# Substitutions in a minibinder against a Streptomyces RloB family protein

The target was an RloB family protein from Streptomyces.

Target sequence: MPVLVVCGARNTEPTYLRGLLASVGNRAVAVKIRICDDDPVSVVRHAIRQRDMARGHFHHVWCVLDVDEFAHLDEALRLAIDEDVEVALSNPCFELWLLLHFRDHRANISGYGQAKQHLAAHHPNYSKAAREFGFDRYRDGWPAAVERARKLARPGEEAKANPSSSMWRLVEEVVADQPRA

Starting binder sequence: NNYESIEEFIEEFEEEVEELIEETDDEEIIEELEELFSFVLEWFGQEVDDDEFAFMTGVFLERLRELREEIRRQ

Computed backbone of the complex, before any changes:
């Protein structure tokens, strides 16, 4: 049974995930990536609807969300908990997760603009609006990003911990090796 | 599931949905059939590879079969 991942943004997050999945062989789970470019409550409701319409054909359901850009984040997180939907939450934004591919960063990040400034040293001309993401830059760094993100916050505390990302939990699930026996 | 394309699947699925809607007066089942077809269109409105096509057509046909059986129990 595949894992469903619903991205709250149209470009970078789904393209990142597709690049990651293409770069990793022998994965234990298939992944279906959908886009819902909307407020966080709507993204979570969309994921619930897709799970329910698929009638148990998805093993696990994830939403990819940012702290920085959304009103009603607390409502979305509560709904996700109530409905057994996992959230990969980046504080303040997904670009913090991207930065961790290249280096540690523990200092507060005020928002997308500052995250982009830090990221520019490693990914010149990065733009979340660009159609071409270029996963190759991140290929070697994703295992270190998992390690760095895990140390930034306790699981479930990401909304209150700047900077942090629970993307490491999603990545570990979707890259897990298929058992040989 | 021997469909040559997404377009072929959608056309055949729509025809069966329309037939089933005509077979019942149950407004809740009619709404479920309409929602199911709307979901088919929404899903295939984004990029789909061959594995996803095979997987999702199976899901949609299973749901359609369940609704058909429900109509026949009436």
């Amino acid at each position: 049974m595949p894992v469903l991942v619903v991205c709250g943004a149209r470009n970078t997050e789904p393209t990142y995930l597709r690049g990651l999945l293409a770069s990793v062989g022998n994965r234990a789970v298939a992944v279906k990536i959908r886009i819902c470019d909307d407020d966080p409550v709507s993204v979570v409701r969309h994921a619930i609807r897709q799970r329910d319409m698929a009638r148990g054909h998805f093993h696990h359901v994830w939403c990819v969300l940012d702290v920085d850009e959304f009103a009603h984040l607390d409502e979305a997180l509560r709904l996700a908990i109530d409905e057994d939907v996992e959230v990969a939450l980046s504080n303040p934004c997904f670009e913090l997760w991207l930065l961790l591919h290249f280096r540690d960063h523990r200092a507060n990040i005020s928002g997308y603009g500052q995250a982009k400034q830090h990221l520019a040293a490693h990914h010149p001309n990065y733009s979340k609006a660009a159609r071409e993401f270029g996963f190759d830059r991140y290929r070697d760094g994703w295992p270190a990003a998992v390690e760095r993100a895990r140390k930034l916050a306790r699981p479930g505390e990401e909304a209150k911990a700047n900077p942090s990302s629970s993307m490491w939990r999603l990545v570990e699930e979707v890259v897990a090796d298929q058992p040989r026996a | 599931n021997n469909y040559e394309s997404i377009e072929e699947f959608i056309e055949e699925f729509e025809e069966e949905v329309e037939e089933l809607i005509e077979e019942t007066d149950d407004e809740e089942i009619i709404e479920e059939l309409e929602e199911l077809f709307s979901f088919v269109l929404e899903w295939f409105g984004q990029e789909v590879d061959d594995d996803e096509f095979a997987f999702m057509t199976g899901v949609f046909l299973e749901r359609l079969r369940e609704l058909r059986e429900e109509i026949r129990r009436q």

All structures and binding effects described here were predicted by computation, not measured.

## Step 1: Phe39Ala

Phe39, on the binder's second helix, rested against target Gln50 and Met53. With alanine in its place, predicted affinity worsened, and the starting sequence remained the working design. The variant could not be placed reliably on the target, perhaps because a methyl group could not fill the space left by the ring.

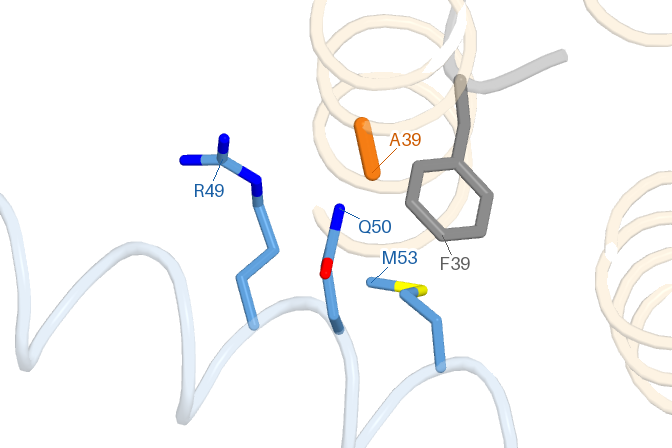
Phe39Ala near target Arg49, Gln50 and Met53, with the old side chain gray, the new one orange and target residues blue. In every panel, a dashed line is a polar contact in that particular model; the text goes by what most predictions agree on, which may be fewer bonds.

## Step 2: Phe55Val

Phe55, on the binder's third helix, lay against target Pro2, Lys32, His57 and Phe58. For Phe55Val, modelled binding was lower, and the substitution was dropped. No dependable bound structure emerged. Valine was probably too short to cover this broad patch.

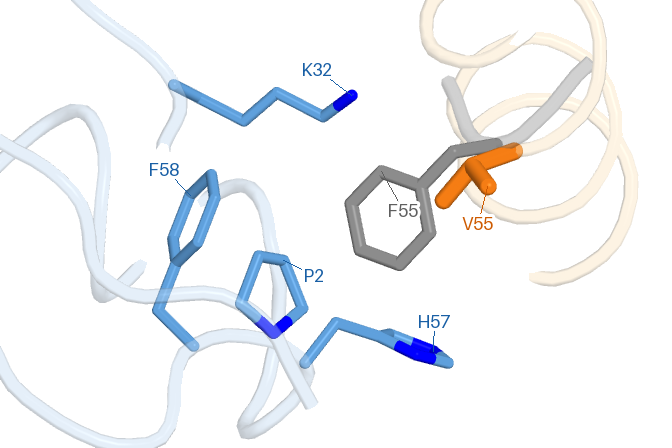
Phe55Val laid onto the earlier design's pose, with target Pro2, Lys32, His57 and Phe58.

## Step 3: Phe39Trp

Tryptophan replaced binder Phe39, which touched target Gln50 and Met53. This sequence was predicted to bind more tightly and became the working design. Trp39 hydrogen-bonded to target Gln50 and packed against Met53 and Ala54, suggesting that both the larger ring and its NH donor suited this partly polar surface. Elsewhere, binder Arg63 gained a hydrogen bond to the target's Met53 backbone, while binder Glu52 lost its salt bridge to target Arg34.

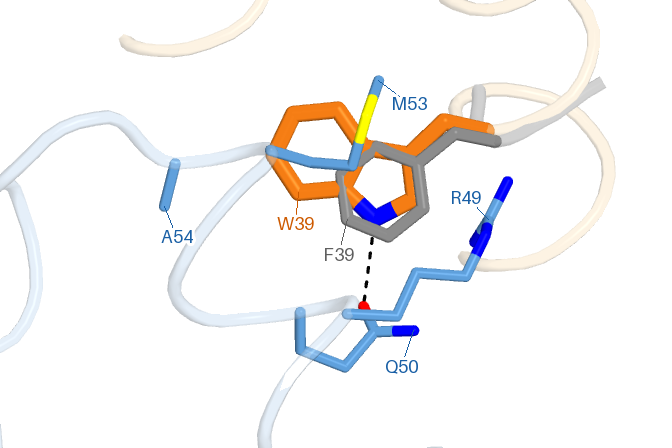
Phe39Trp beside target Arg49, Gln50, Met53 and Ala54.

## Step 4: Trp43Tyr

Binder Trp43, on the second helix, made a backbone hydrogen bond to target Arg34 and lay against Arg34, Gln50 and Phe58. The computed effect of tyrosine was strongly negative for binding, so tryptophan stayed. The variant's position was uncertain, but the result suggested that this site needed the size and shape of an indole.

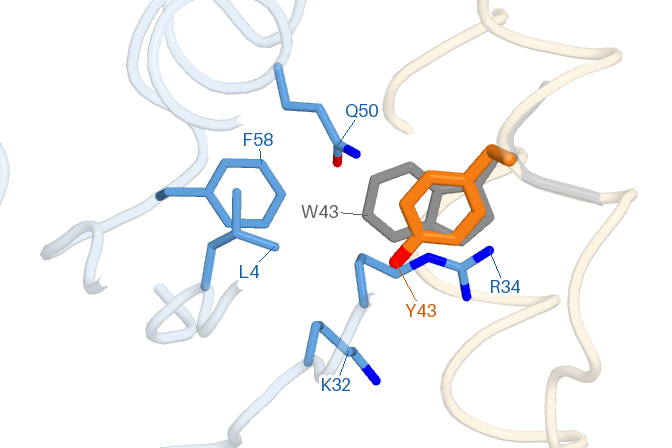
Trp43Tyr among target Leu4, Lys32, Arg34, Gln50 and Phe58.

## Step 5: Gln46Leu

Gln46, in the loop after the binder's second helix, touched target Arg34 and Ile35 and hydrogen-bonded to the Ile35 backbone. With leucine, predicted affinity fell sharply, and glutamine was retained. No reliable complex was obtained. Leucine lacks a side-chain amide and probably left the target strand without its hydrogen-bonding partner.

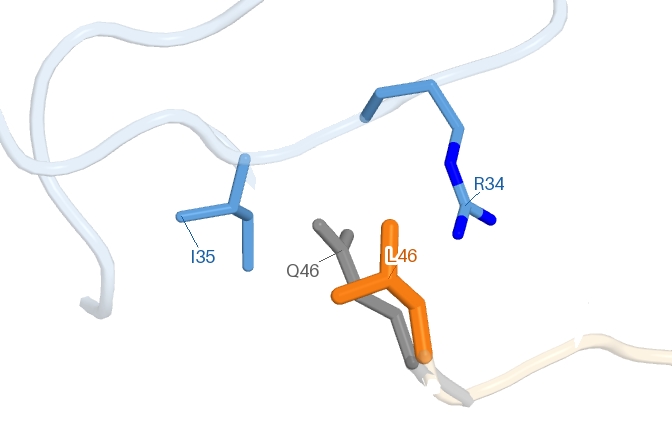
Gln46Leu laid onto the earlier design's pose, with target Arg34 and Ile35.

## Step 6: Glu47Arg

Binder Glu47, in the same loop, only grazed target Arg34. For Glu47Arg, modelled binding was about steady, and the working design did not change. Arginine was equally peripheral, which may explain why the charge reversal was tolerated. Binder Glu42 gained a hydrogen bond to target Gln50, while binder Arg63 lost its bond to target Met53.

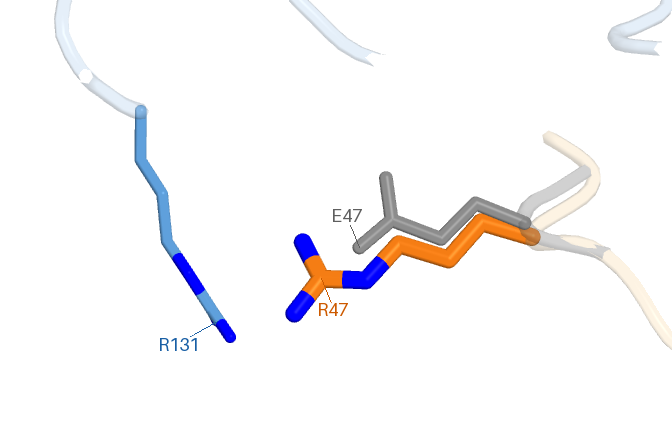
Glu47Arg with target Arg131.

## Step 7: Glu52Tyr

Binder Glu52, on the third helix, now formed a salt bridge with target Arg18 and leaned on Lys32. The sequence containing Glu52Tyr was predicted to bind far more loosely and was set aside. Its contacts could not be assigned with confidence. A bulky, neutral ring probably suited these basic neighbours less well than a carboxylate.

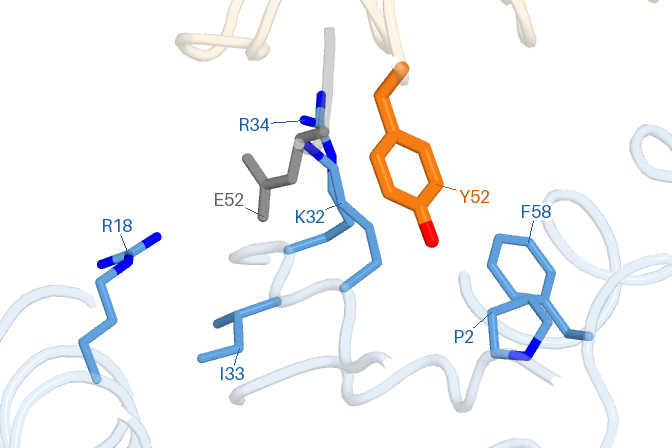
Glu52Tyr near target Arg18, Lys32 and Arg34.

## Step 8: Glu34Gln, Glu35Asp and Phe55Trp

Binder Glu34 had no lasting target contact, Glu35 touched target Met53, and Phe55 covered target Pro2, Lys32, His57 and Phe58. The computed outcome was positive for binding, and all three substitutions were carried forward. Asp35 kept the Met53 contact and added a salt bridge to target Arg49, Trp55 covered the same patch with a larger ring, and Gln34 stayed off the interface. The charge pair or the broader ring could have helped, but their effects were not separated.

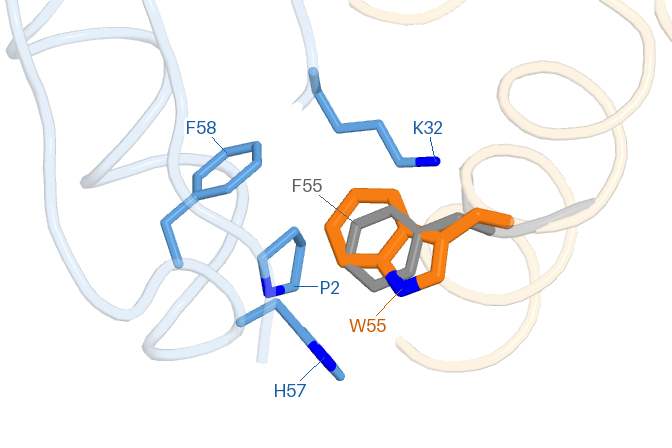
Phe55Trp against target Pro2, Lys32, His57 and Phe58.

## Step 9: Asp35Asn, Glu42Gln and Glu47Asp

Binder Asp35 and Glu42 both formed salt bridges with target Arg49 and touched target Met53 and His46, respectively. Binder Glu47 brushed target Arg34. Predicted affinity worsened greatly, and the set was discarded. Asn35 scarcely reached target Met53, Gln42 hydrogen-bonded to target Gln50, and Asp47 made a backbone hydrogen bond to target Arg34. Neutralising the partners of Arg49 plausibly outweighed those bonds, though no substitution was tested alone.

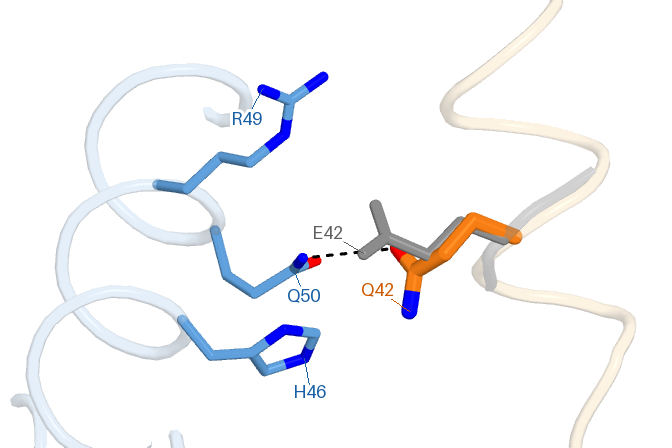
Glu42Gln beside target His46, Arg49 and Gln50.

## Step 10: Glu42Ile, Gln46Asn, Asp51Glu and Glu66Val

In the binder, Glu42 engaged target His46 and Arg49, Gln46 held target Arg34 and Ile35, Asp51 skimmed target Lys32, and Glu66 had no persistent partner. For this combination, modelled binding was much lower, and nothing was kept. No trustworthy pose resulted. Removing the charge at position 42 and shortening the amide side chain at 46 were both possible causes.

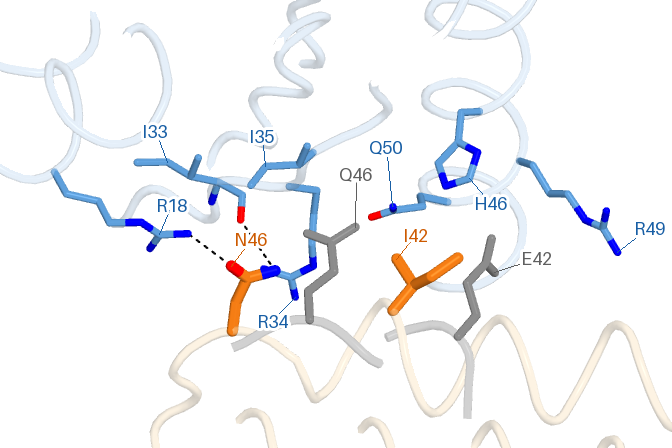
Glu42Ile and Gln46Asn near target Arg34, Ile35, His46 and Arg49.

## Step 11: Glu52Asp

By this step, binder Glu52 simply rested against target Lys32. The sequence containing Glu52Asp was predicted to bind more tightly and became the working design. Aspartate kept that packing and added a salt bridge with Lys32. The shorter side chain apparently placed the same charge better for pairing with the lysine.

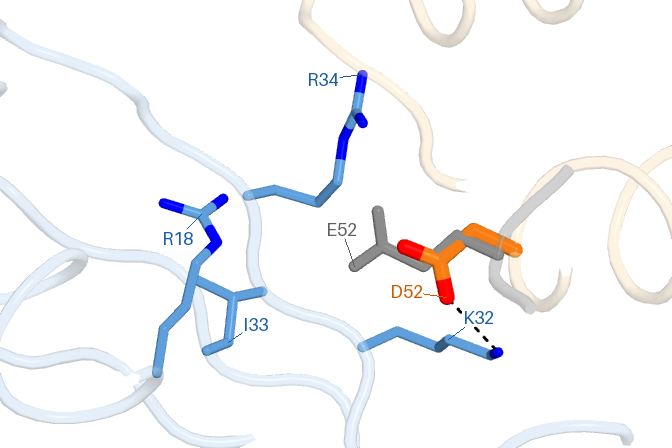
Glu52Asp with target Arg18, Lys32, Ile33 and Arg34.

## Step 12: Glu42Leu, Trp43Asp, Asp52Gln and Val59Gln

Binder Glu42 contacted target His46, Arg49 and Gln50, while Trp43 met target Arg34, Gln50 and Phe58. Binder Asp52 paired with target Lys32, and Val59 touched target His57. Against the working design, the computed outcome was strongly negative for binding, and the set was rejected. The bound arrangement was unresolved. Losing a large ring together with the salt-bridging acids probably hurt, but no single substitution could be blamed.

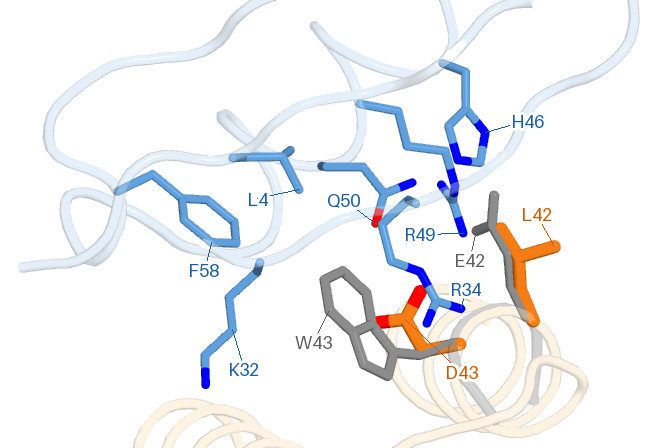
Trp43Asp and Glu42Leu laid onto the earlier design's pose, near target Arg34, His46, Arg49, Gln50 and Phe58.

## Step 13: Trp43Tyr, Phe44Glu and Asp51Trp

Binder Trp43 lay against target Arg34, Gln50 and Phe58, whereas Phe44 and Asp51 made only glancing contact with target Arg34 and Lys32, respectively. Predicted affinity dropped steeply, and the working design stood. The variant had no well-defined position on the target. Trp43Tyr alone had caused a large predicted loss, so the effects of its companions remained unknown.

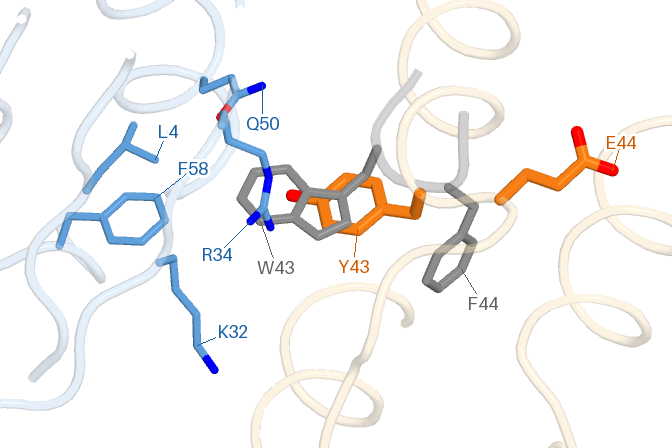
Trp43Tyr and Phe44Glu near target Lys32, Arg34, Gln50 and Phe58.

## Step 14: Asn2Pro, Asp26Ser, Ile29Leu and Val59Ile

Of these binder residues, only Val59 consistently touched the target, at His57. With all four substitutions, modelled binding was higher, and they entered the working design. Ile59 still met His57, and the others stayed off the interface.

Binder Glu42 gained a backbone hydrogen bond to target Arg34, and Trp43 exchanged packing against target Gln50 for a hydrogen bond. Binder Glu32 lost a salt bridge to target Arg55, and Arg63 its bond to target Met53. The binder may have settled differently, but the gain could not be traced to one substitution.

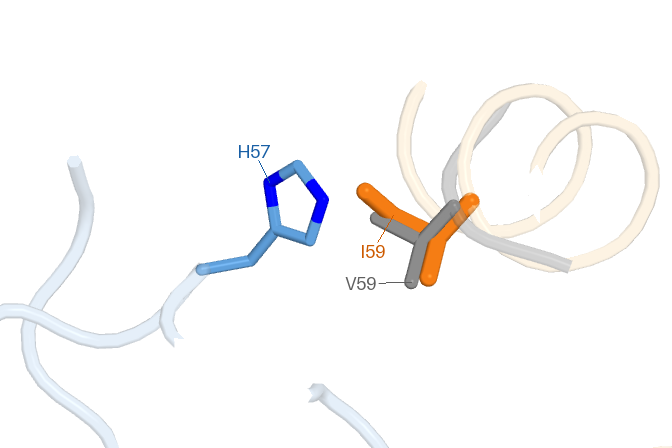
Val59Ile beside target His57.

## Step 15: Asp35Thr

Binder Asp35 paired with target Arg49 and touched Met53. The sequence containing Asp35Thr was expected to bind more loosely, so aspartate stayed. Threonine made no lasting target contact and, among other shifts, binder Trp39 lost its hydrogen bond to target Gln50 and its packing against Ala54. The salt bridge had probably helped to seat this stretch of helix.

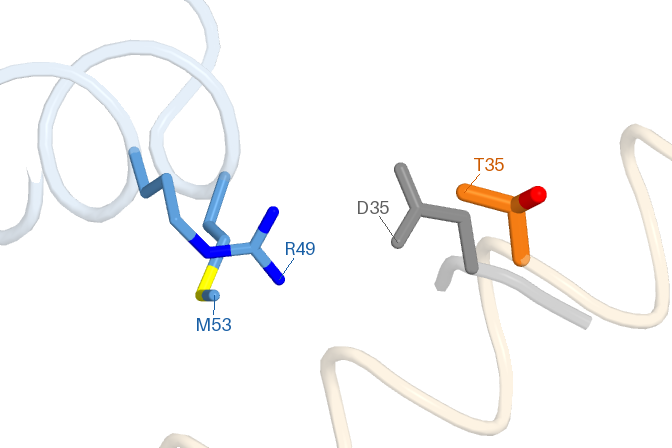
Asp35Thr with target Arg49 and Met53.

## Step 16: Glu4Gly

Glu4, in a loop near the binder's N-terminus, had no regular contact with the target. The computed effect of glycine was negative for binding, and it was not adopted. Gly4 was also off the interface, yet the hydrogen bonds gained in step 14 disappeared. Local contacts did not explain this, although added backbone flexibility was a possible cause.

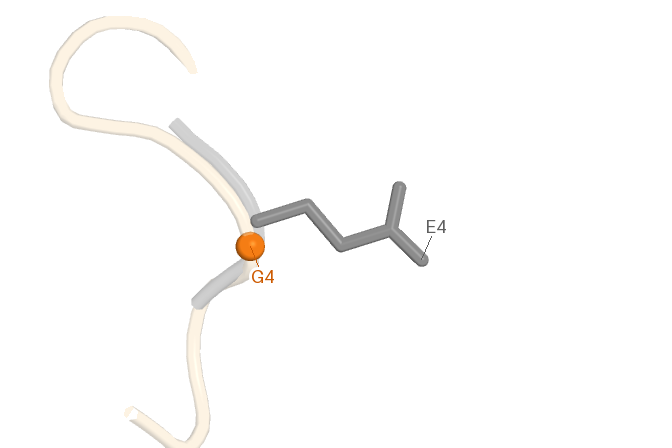
Glu4Gly, with no target residue close enough to be drawn.

## Step 17: Trp39Leu, Gln46Tyr, Val48Gln and Trp55Val

Binder Trp39 engaged target Gln50, Met53 and Ala54, and Gln46 held target Arg34 and Ile35. Binder Val48 grazed target Arg34, and Trp55 covered the patch around target Phe58. Predicted affinity worsened greatly, and all four substitutions were dropped. No convincing complex emerged. Smaller side chains at 39 and 55 and loss of the amide at 46 had each been unfavourable earlier, so several substitutions probably contributed.

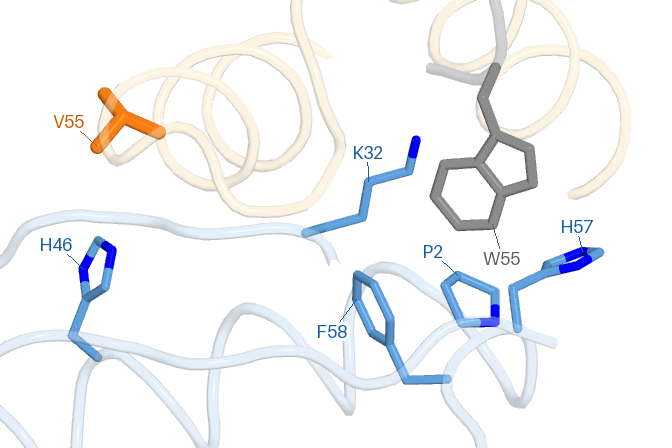
Trp55Val laid onto the earlier design's pose, near target Pro2, Lys32, His57 and Phe58.

## Step 18: Glu62His

Binder Glu62, on the third helix, hydrogen-bonded to target His57. For Glu62His, modelled binding was far lower, and glutamate was retained. His62 hardly reached His57, and the hydrogen bonds gained in step 14 gave way to the earlier contacts. The imidazole probably could not reproduce the reach and acceptor geometry of the carboxylate.

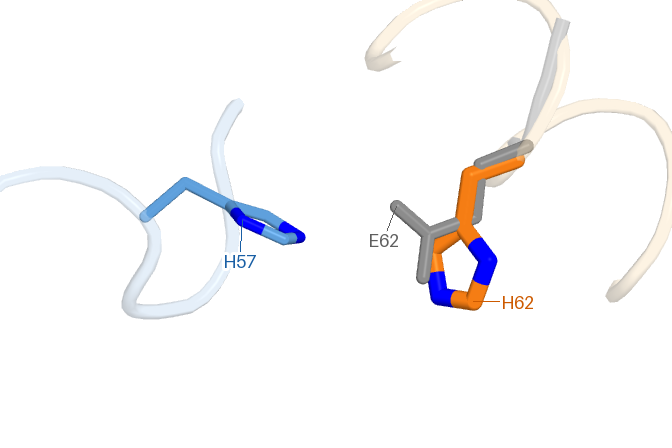
Glu62His beside target His57.

## The final design

The best design came from step 14 and was predicted to bind far better than the start, with a confidently modelled interface. It carried Asn2Pro, Asp26Ser, Ile29Leu, Glu34Gln, Glu35Asp, Phe39Trp, Glu52Asp, Phe55Trp and Val59Ile.

Final binder sequence: NPYESIEEFIEEFEEEVEELIEETDSEELIEELQDLFSWVLEWFGQEVDDDDFAWMTGIFLERLRELREEIRRQ

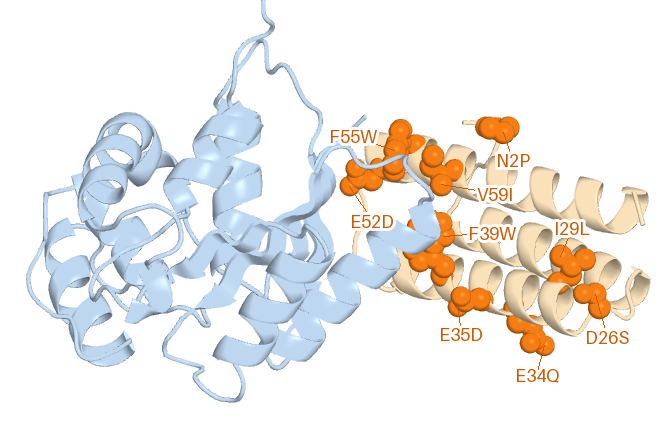
The final complex, with the target pale blue, the binder pale orange and side chains that differ from the start as orange spheres.

## What this target wanted from a binder

The predictions favoured large aromatic side chains on the binder: Trp39 against target Gln50, Met53 and Ala54; Trp43 against target Lys32, Arg34 and Gln50; and tryptophan or phenylalanine at 55 over target Pro2, Lys32, His57 and Phe58.

Around these rings, they favoured well-placed acids, with binder Asp35 and Glu42 facing target Arg49, the short Asp52 facing target Lys32, and Glu62 reaching target His57. Binder Gln46 supplied an amide for the target's Ile35 backbone, and position 59 an aliphatic contact with target His57.

The changes to avoid, by these predictions, were shrinking the rings, removing those carboxylates, replacing Gln46 with a hydrophobic residue and, away from the interface, putting glycine at binder position 4.